# A nanobody against a Porphyromonas tetratricopeptide repeat protein

The starting design was a 118-residue nanobody (VHH) that sat against a largely helical surface of its target, a tetratricopeptide repeat protein from Porphyromonas.

Target sequence, possibly one domain of the protein: KRALEADPNHANTLGNYAVFLNDIRHAYDQAEMYYKQALEADPNHANTLGNYANFLCDIRHDYDQAEMYYKRALEADPNHANTLGNYAV

Starting design: EVQLVESGGGLVQPGGSLTLSCAASGFIPRILGEAWYRQAPGKKRELVAGIDSGDNTHYMDSVKGRFTISRDNAKNSVYLQMNSLRAEDTAVYYCAAFVQNGDFNSYWGQGTLVTVSS

Every structure and binding outcome here came from computation rather than experiment. Residues are numbered sequentially along each chain, not by an antibody scheme.

In the binder's CDR3, Phe98 rested on target Phe20 and Ile24, Phe104 lay across target Asn16, Tyr17 and Phe20, and Ser106 hydrogen-bonded to target Asn16. Leu32 of CDR1 also leaned on target Phe20, while His58 of CDR2 met the target's loop residue His26. The framework took part too: Tyr37 hydrogen-bonded to target Asp23, Leu47 lay against that same residue, and Lys44 formed a salt bridge with target Asp58.

## The loops around target Phe20 and His26

Versus the running best, still the starting design, G33A/F98I was predicted to bind far worse. Binder Gly33 had grazed target Phe20 and Ile24, the pair covered by Phe98, and the variant could not be placed reliably on the target. An added methyl group may have crowded this spot, or branched isoleucine may have replaced a flat ring poorly. The two effects could not be separated.

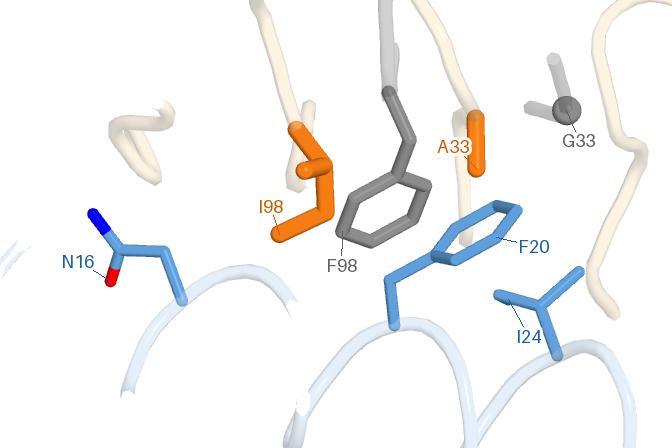
G33A/F98I near target Asn16, Phe20 and Ile24, with old side chains in gray, new ones in orange and target residues in blue. Throughout, dashed lines are the polar contacts of just the one model drawn; only those that persist from model to model count as bonds in the text.

The L32E/E34M variant was expected to leave the binder better able to bind the target, and it became the running best. Within CDR1, Glu32 lay against target Phe20 as leucine had, and Met34 only brushed target Ile24, like the glutamate before it. The new contacts arose in CDR2, where Asp52 formed a salt bridge with target Arg25 and His58 hydrogen-bonded to target His26. Moving a negative charge away from nonpolar Ile24 and toward Arg25 plausibly helped, though neither mutation was made alone.

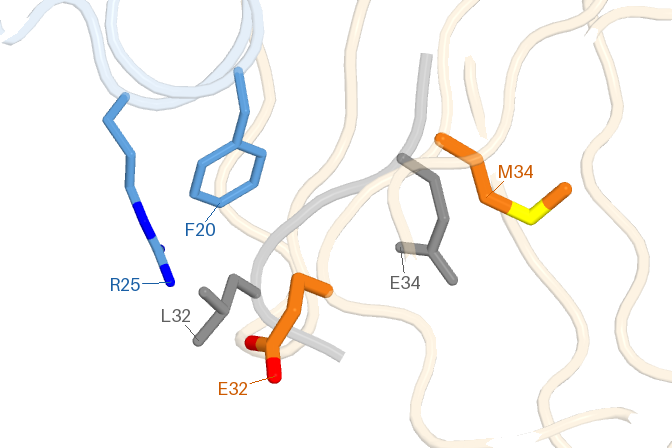
L32E/E34M with target Phe20 and Arg25.

Under H58R, interaction with the target was predicted to be disfavoured. Binder Arg58 kept both the hydrogen bond and the packing that histidine had made with target His26, and binder Glu32 even gained a salt bridge to target Arg25. The contacts therefore did not explain the loss, although a long cation near Arg25 might have carried an electrostatic cost.

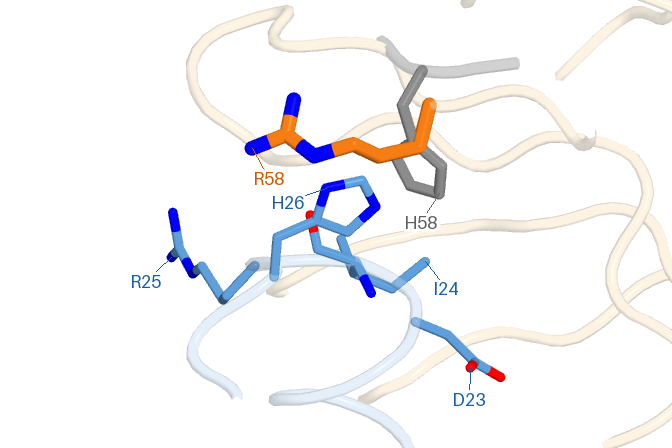
H58R beside target Asp23, Ile24, Arg25 and His26.

With F98L/F104P, the binder was expected to bind far less avidly. In the running best, Phe98 covered target Val19, Phe20 and Ile24, and Phe104 covered target Asn16, Tyr17 and Phe20. Without these CDR3 rings, no dependable binding arrangement emerged. Both replacements offered less surface, and proline also restricted the backbone and removed its amide hydrogen.

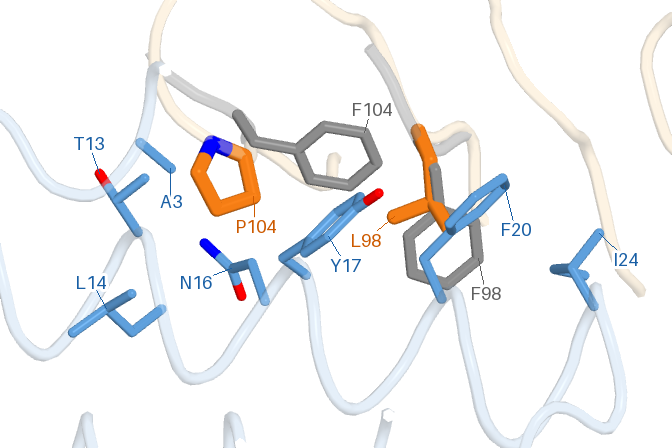
F98L/F104P laid onto the earlier design's pose, with target residues including Asn16, Tyr17, Phe20 and Ile24.

For E32V, predicted affinity was greatly diminished versus the running best. Binder Glu32 had lain against target Phe20, whereas the valine variant had no well-defined position on the target. A nonpolar residue might have seemed a natural neighbour for phenylalanine, but valine was shorter, branched close to the backbone and uncharged. Reach, loop shape or attraction to nearby target Arg25 could each have suffered.

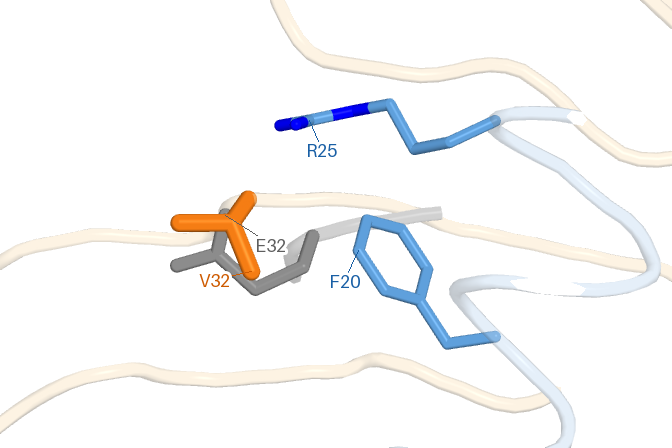
E32V next to target Phe20 and Arg25.

Versus the running best, F98N/F104L was computed to bind far worse. The two binder phenylalanines had shared target Phe20 and spanned the helix from Asn16 to Ile24, and replacing both again left the complex uncertain. Asparagine put a small polar amide where a ring had faced nonpolar side chains, while leucine preserved hydrophobicity with less area. Either could have contributed.

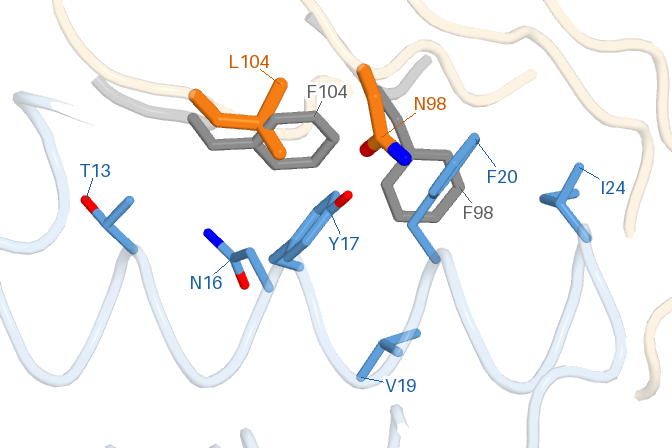
F98N/F104L among target Thr13, Asn16, Tyr17, Val19, Phe20 and Ile24.

## The target helix from Asn16 to Ile24

The G50A variant was predicted to leave the binder about as able to bind as before. Gly50 of CDR2 had made only glancing contact with target Ile24, and alanine's methyl group settled against it. There seemed to be room for a small side chain, but filling it brought no clear benefit, and the running best kept glycine.

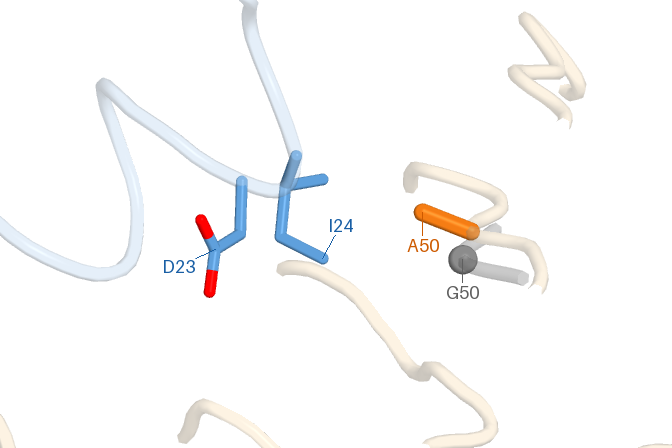
G50A beside target Asp23 and Ile24.

Under E32V/F104M, the modelled interaction was disfavoured. Binder Val32 still met target Phe20, and Met104 kept the ring's contacts with target Asn16, Tyr17 and Phe20 while adding a backbone hydrogen bond to Asn16. Flexible methionine could apparently follow the same surface as phenylalanine. The loss was milder than with E32V alone, for reasons the contacts left unclear, and F104M was never tested by itself.

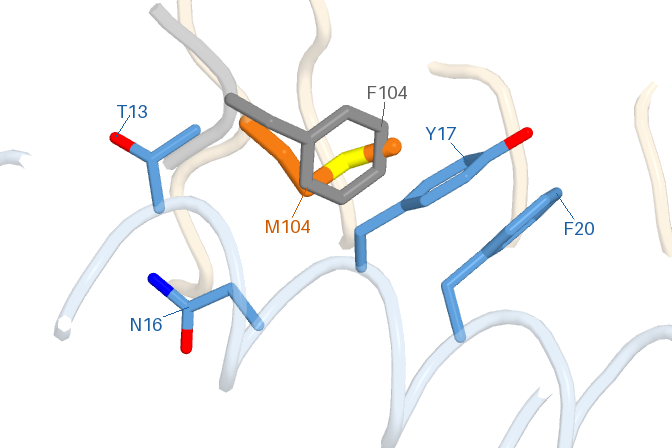
F104M against target Thr13, Asn16, Tyr17 and Phe20.

With S106I, the binder was predicted to bind more avidly, and the mutation joined the running best. Ser106 of CDR3 had hydrogen-bonded to target Asn16, whereas isoleucine packed against both Asn16 and Val19. An exposed hydrogen bond competes with water, so covering nonpolar Val19 was probably worth more. Elsewhere, binder Phe104 gained a backbone hydrogen bond to target Thr13, and binder His58 switched its hydrogen bond from target His26 to the backbone of Ile24.

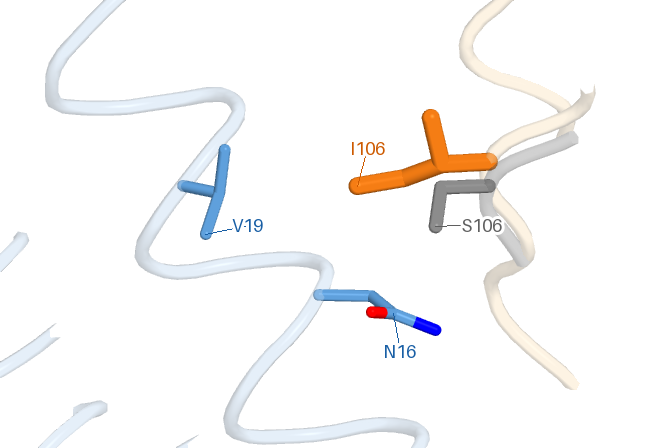
S106I with target Asn16 and Val19.

For P29L/G50A, predicted affinity improved over the running best, and both mutations were carried forward. Binder Ala50 again turned a glancing contact with target Ile24 into packing, and binder Asn105 gained a hydrogen bond to target Asn12. Position 29 of CDR1 made no lasting target contact as either proline or leucine. Since G50A alone had been neutral, an indirect effect of P29L on loop shape was plausible. The background now included Ile106, however, so the credit remained uncertain.

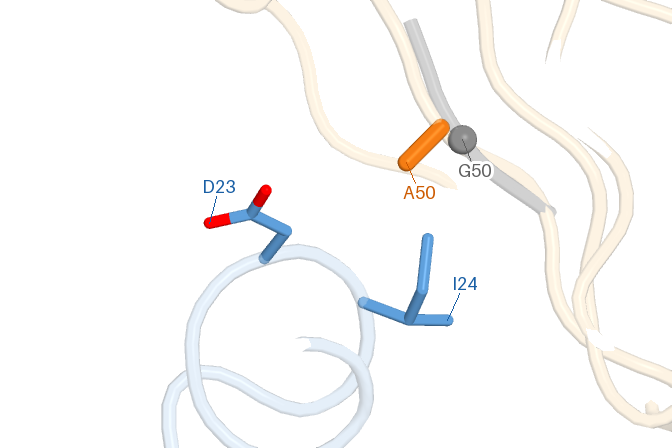
G50A near target Asp23 and Ile24.

## CDR1 and CDR2 at the end of the target helix

Versus the running best, E32L/G33F was predicted to bind far worse. Binder Glu32 had rested on target Phe20, with Gly33 just reaching Phe20 and Ile24, and the variant yielded no trustworthy pose. Leucine at 32 had been compatible with the starting pose, which cast suspicion on the bulky ring at 33, although losing glutamate may also have mattered.

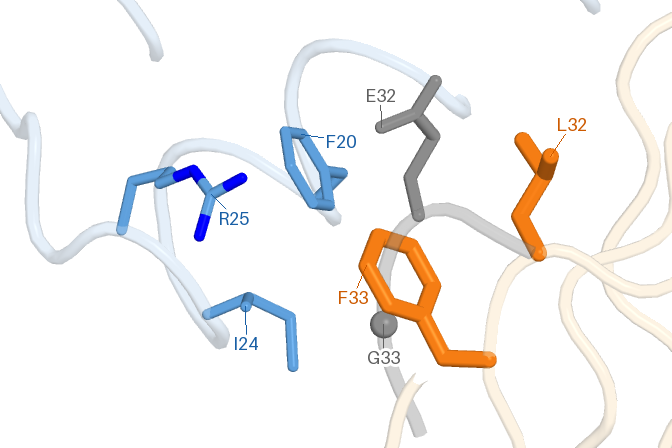
E32L/G33F with target Phe20, Ile24 and Arg25.

The G33I/H58L variant was expected to leave the binder much less able to bind. Binder Ile33 pressed on target Phe20 and Ile24, which glycine had only skimmed. Binder His58 had by then regained its hydrogen bond to target His26, but Leu58 merely brushed Asp23, Ile24 and His26. The pose shifted, parting binder Glu32 from Phe20, Ala50 from Ile24 and Asp52 from target Arg25. Isoleucine may have acted as a wedge, gaining local contact at its neighbours' expense, though H58L could have shared the blame.

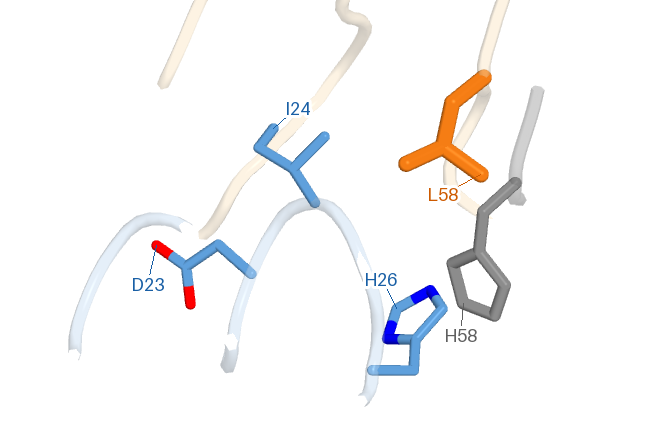
H58L beside target Asp23, Ile24 and His26.

Under H58Q/N105D, the computed interaction was essentially unaffected, and neither mutation was kept. Binder Gln58 stayed against target His26 without histidine's hydrogen bond, while binder Asp105 bonded to target Asn12 as asparagine had. Unless opposing effects cancelled, the hydrogen bond to His26 was dispensable and position 105 tolerated a negative charge.

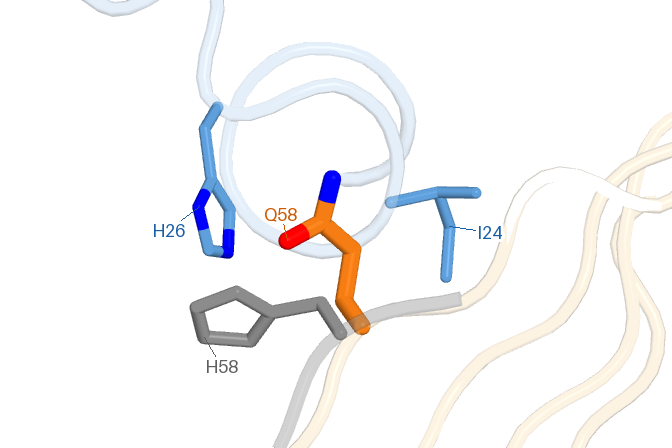
H58Q with target Ile24 and His26.

With E32K, the binder was predicted to bind less avidly. Binder Lys32 preserved the contact with target Phe20, presumably through its methylene groups. Farther off, binder Lys44 gained contact with target Asn86, and binder Asn105 lost its bond to target Asn12. Reversing the charge near target Arg25 was a likely cost, even though Glu32 formed no salt bridge in the running best.

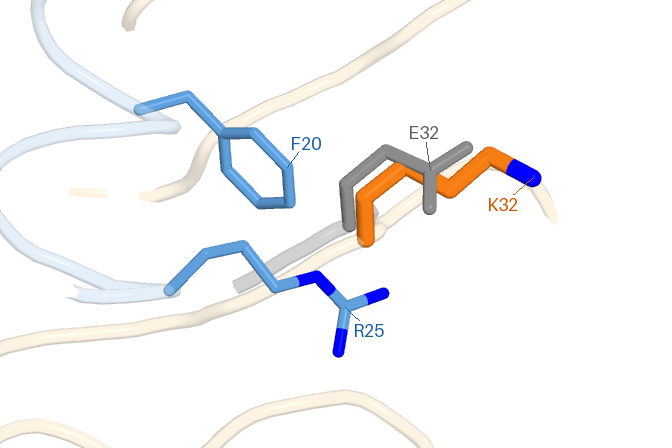
E32K next to target Phe20 and Arg25.

## CDR3 along the target helix

For F98L/D103S, predicted affinity fell far below that of the running best. Binder Phe98 had covered target Val19, Phe20 and Ile24, whereas Asp103 had scarcely reached target Thr13. The variant could not be positioned with confidence. Losing the ring was the likelier cause, given its broader contacts, but a role for Asp103 in shaping CDR3 could not be excluded.

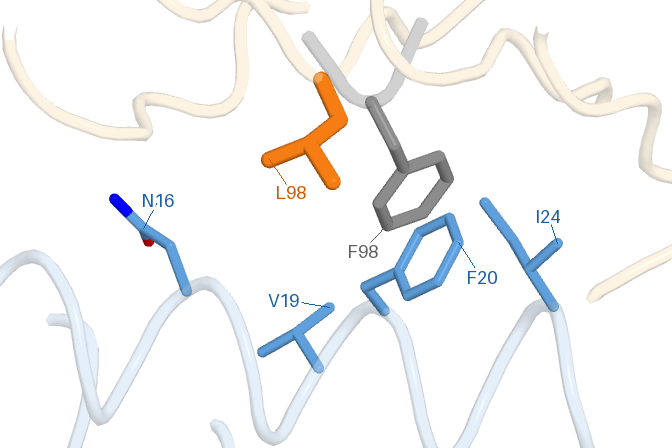
F98L among target Asn16, Val19, Phe20 and Ile24.

Versus the running best, F104Y/I106L was computed to bind far worse. Binder Tyr104 still lay across target Thr13, Asn16, Tyr17 and Phe20 and kept the backbone hydrogen bond to Asn16, but lost the one to Thr13. Binder Leu106 held Asn16 but gave up target Val19, while Lys44 picked up target Asn86. Both mutations looked conservative, yet an added hydroxyl can be costly to bury, and moving a branch point can spoil a close fit.

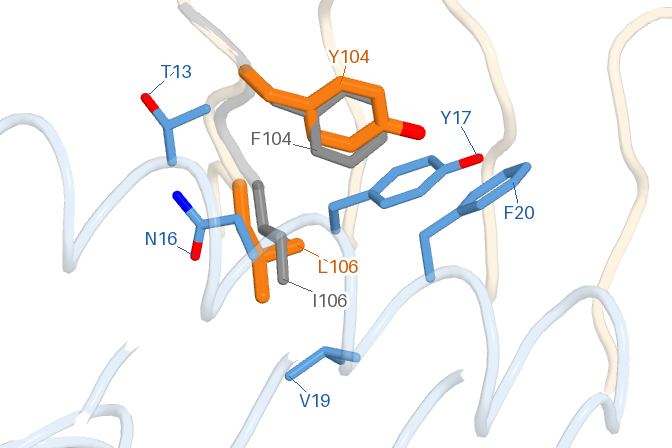
F104Y/I106L against target Thr13, Asn16, Tyr17, Val19 and Phe20.

The H58S/F104W variant was expected to leave the binder about as able to bind, and the running best stood. Binder Ser58 retained the hydrogen bond and packing with target His26. Binder Trp104 kept both backbone hydrogen bonds and covered target Thr13, Tyr17 and Phe20, though it no longer packed against Asn16. Binder Asp52 added packing with target Arg25, and Asn105 lost its bond to target Asn12. A larger ring seemed to fit at 104, so size alone was unlikely to explain the tyrosine variant.

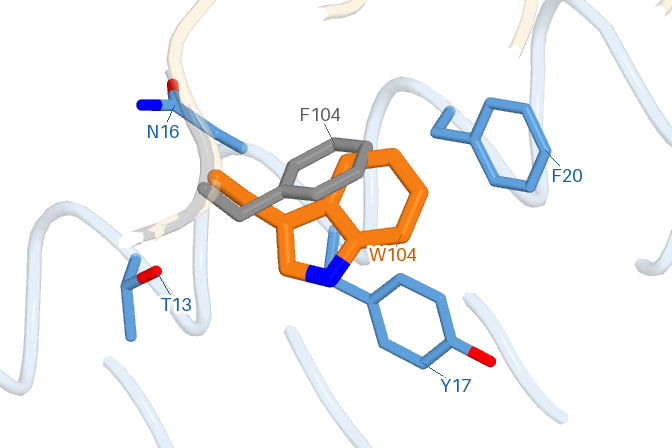
F104W over target Thr13, Asn16, Tyr17 and Phe20.

Under D103T/F104T, interaction with the target was predicted to be strongly disfavoured. Binder Thr103 made fuller contact with target Thr13 than aspartate had. Binder Thr104 kept target Asn16 and Tyr17, including the backbone bond to Asn16, but lost Phe20 and Thr13, and the bond from binder Asn105 to target Asn12 also disappeared. Threonine was probably too short to span the surface that a ring had covered, although the mutations were not separated.

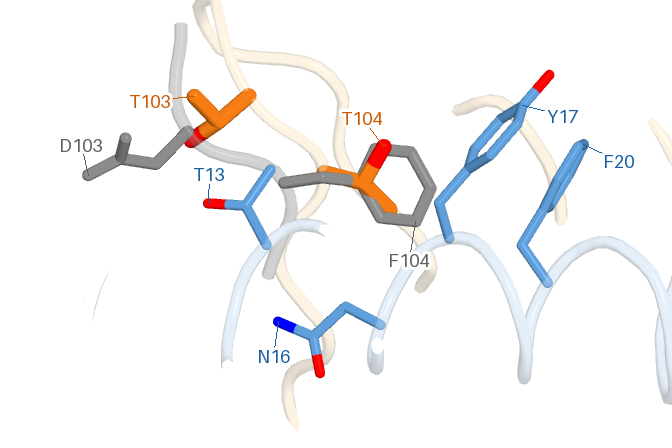
D103T/F104T with target Thr13, Asn16, Tyr17 and Phe20.

## The interface as a whole

The best design overall carried P29L/L32E/E34M/G50A/S106I. It was predicted to bind far better than the starting design, and its interface was modelled with moderate confidence.

Final design: EVQLVESGGGLVQPGGSLTLSCAASGFILRIEGMAWYRQAPGKKRELVAAIDSGDNTHYMDSVKGRFTISRDNAKNSVYLQMNSLRAEDTAVYYCAAFVQNGDFNIYWGQGTLVTVSS

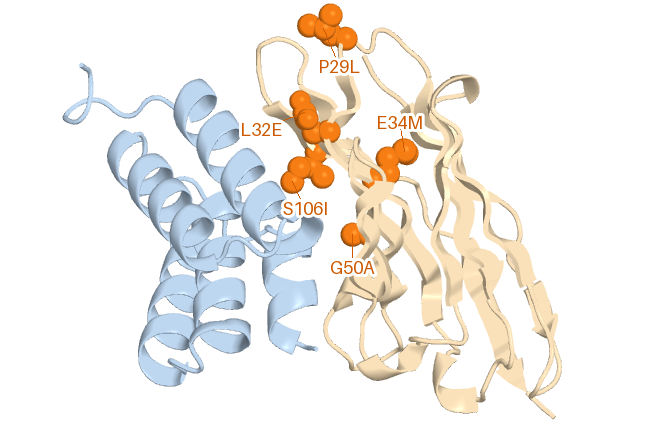
The whole final complex, with the target in pale blue, the binder in pale orange and side chains that differ from the start as orange spheres.

The predictions favoured a binder that covered the target's Val19, Phe20 and Ile24 with well-fitted nonpolar side chains, chiefly from CDR3. That meant phenylalanine at binder position 98, isoleucine at 106, and phenylalanine or perhaps tryptophan at 104, with backbone hydrogen bonds to target Thr13 and Asn16. Beside these, they favoured glycine at 33 and accepted glycine or alanine at 50. Leu29 and Met34 each arrived in a favourable pair, so their separate worth was unknown.

At the polar edge, the predictions favoured glutamate at binder position 32, against target Phe20 and near Arg25, which paired with binder Asp52. Histidine, glutamine and serine all appeared acceptable at 58. The framework contacts of Tyr37, Lys44 and Leu47 persisted, but those positions were never varied.

The choices to avoid were valine or lysine at binder position 32 and arginine at 58, each disfavoured on its own. On the less direct evidence of paired mutations, the predictions also argued against adding a side chain at 33, removing the ring at 98, putting a short residue at 104, or combining Tyr104 with Leu106.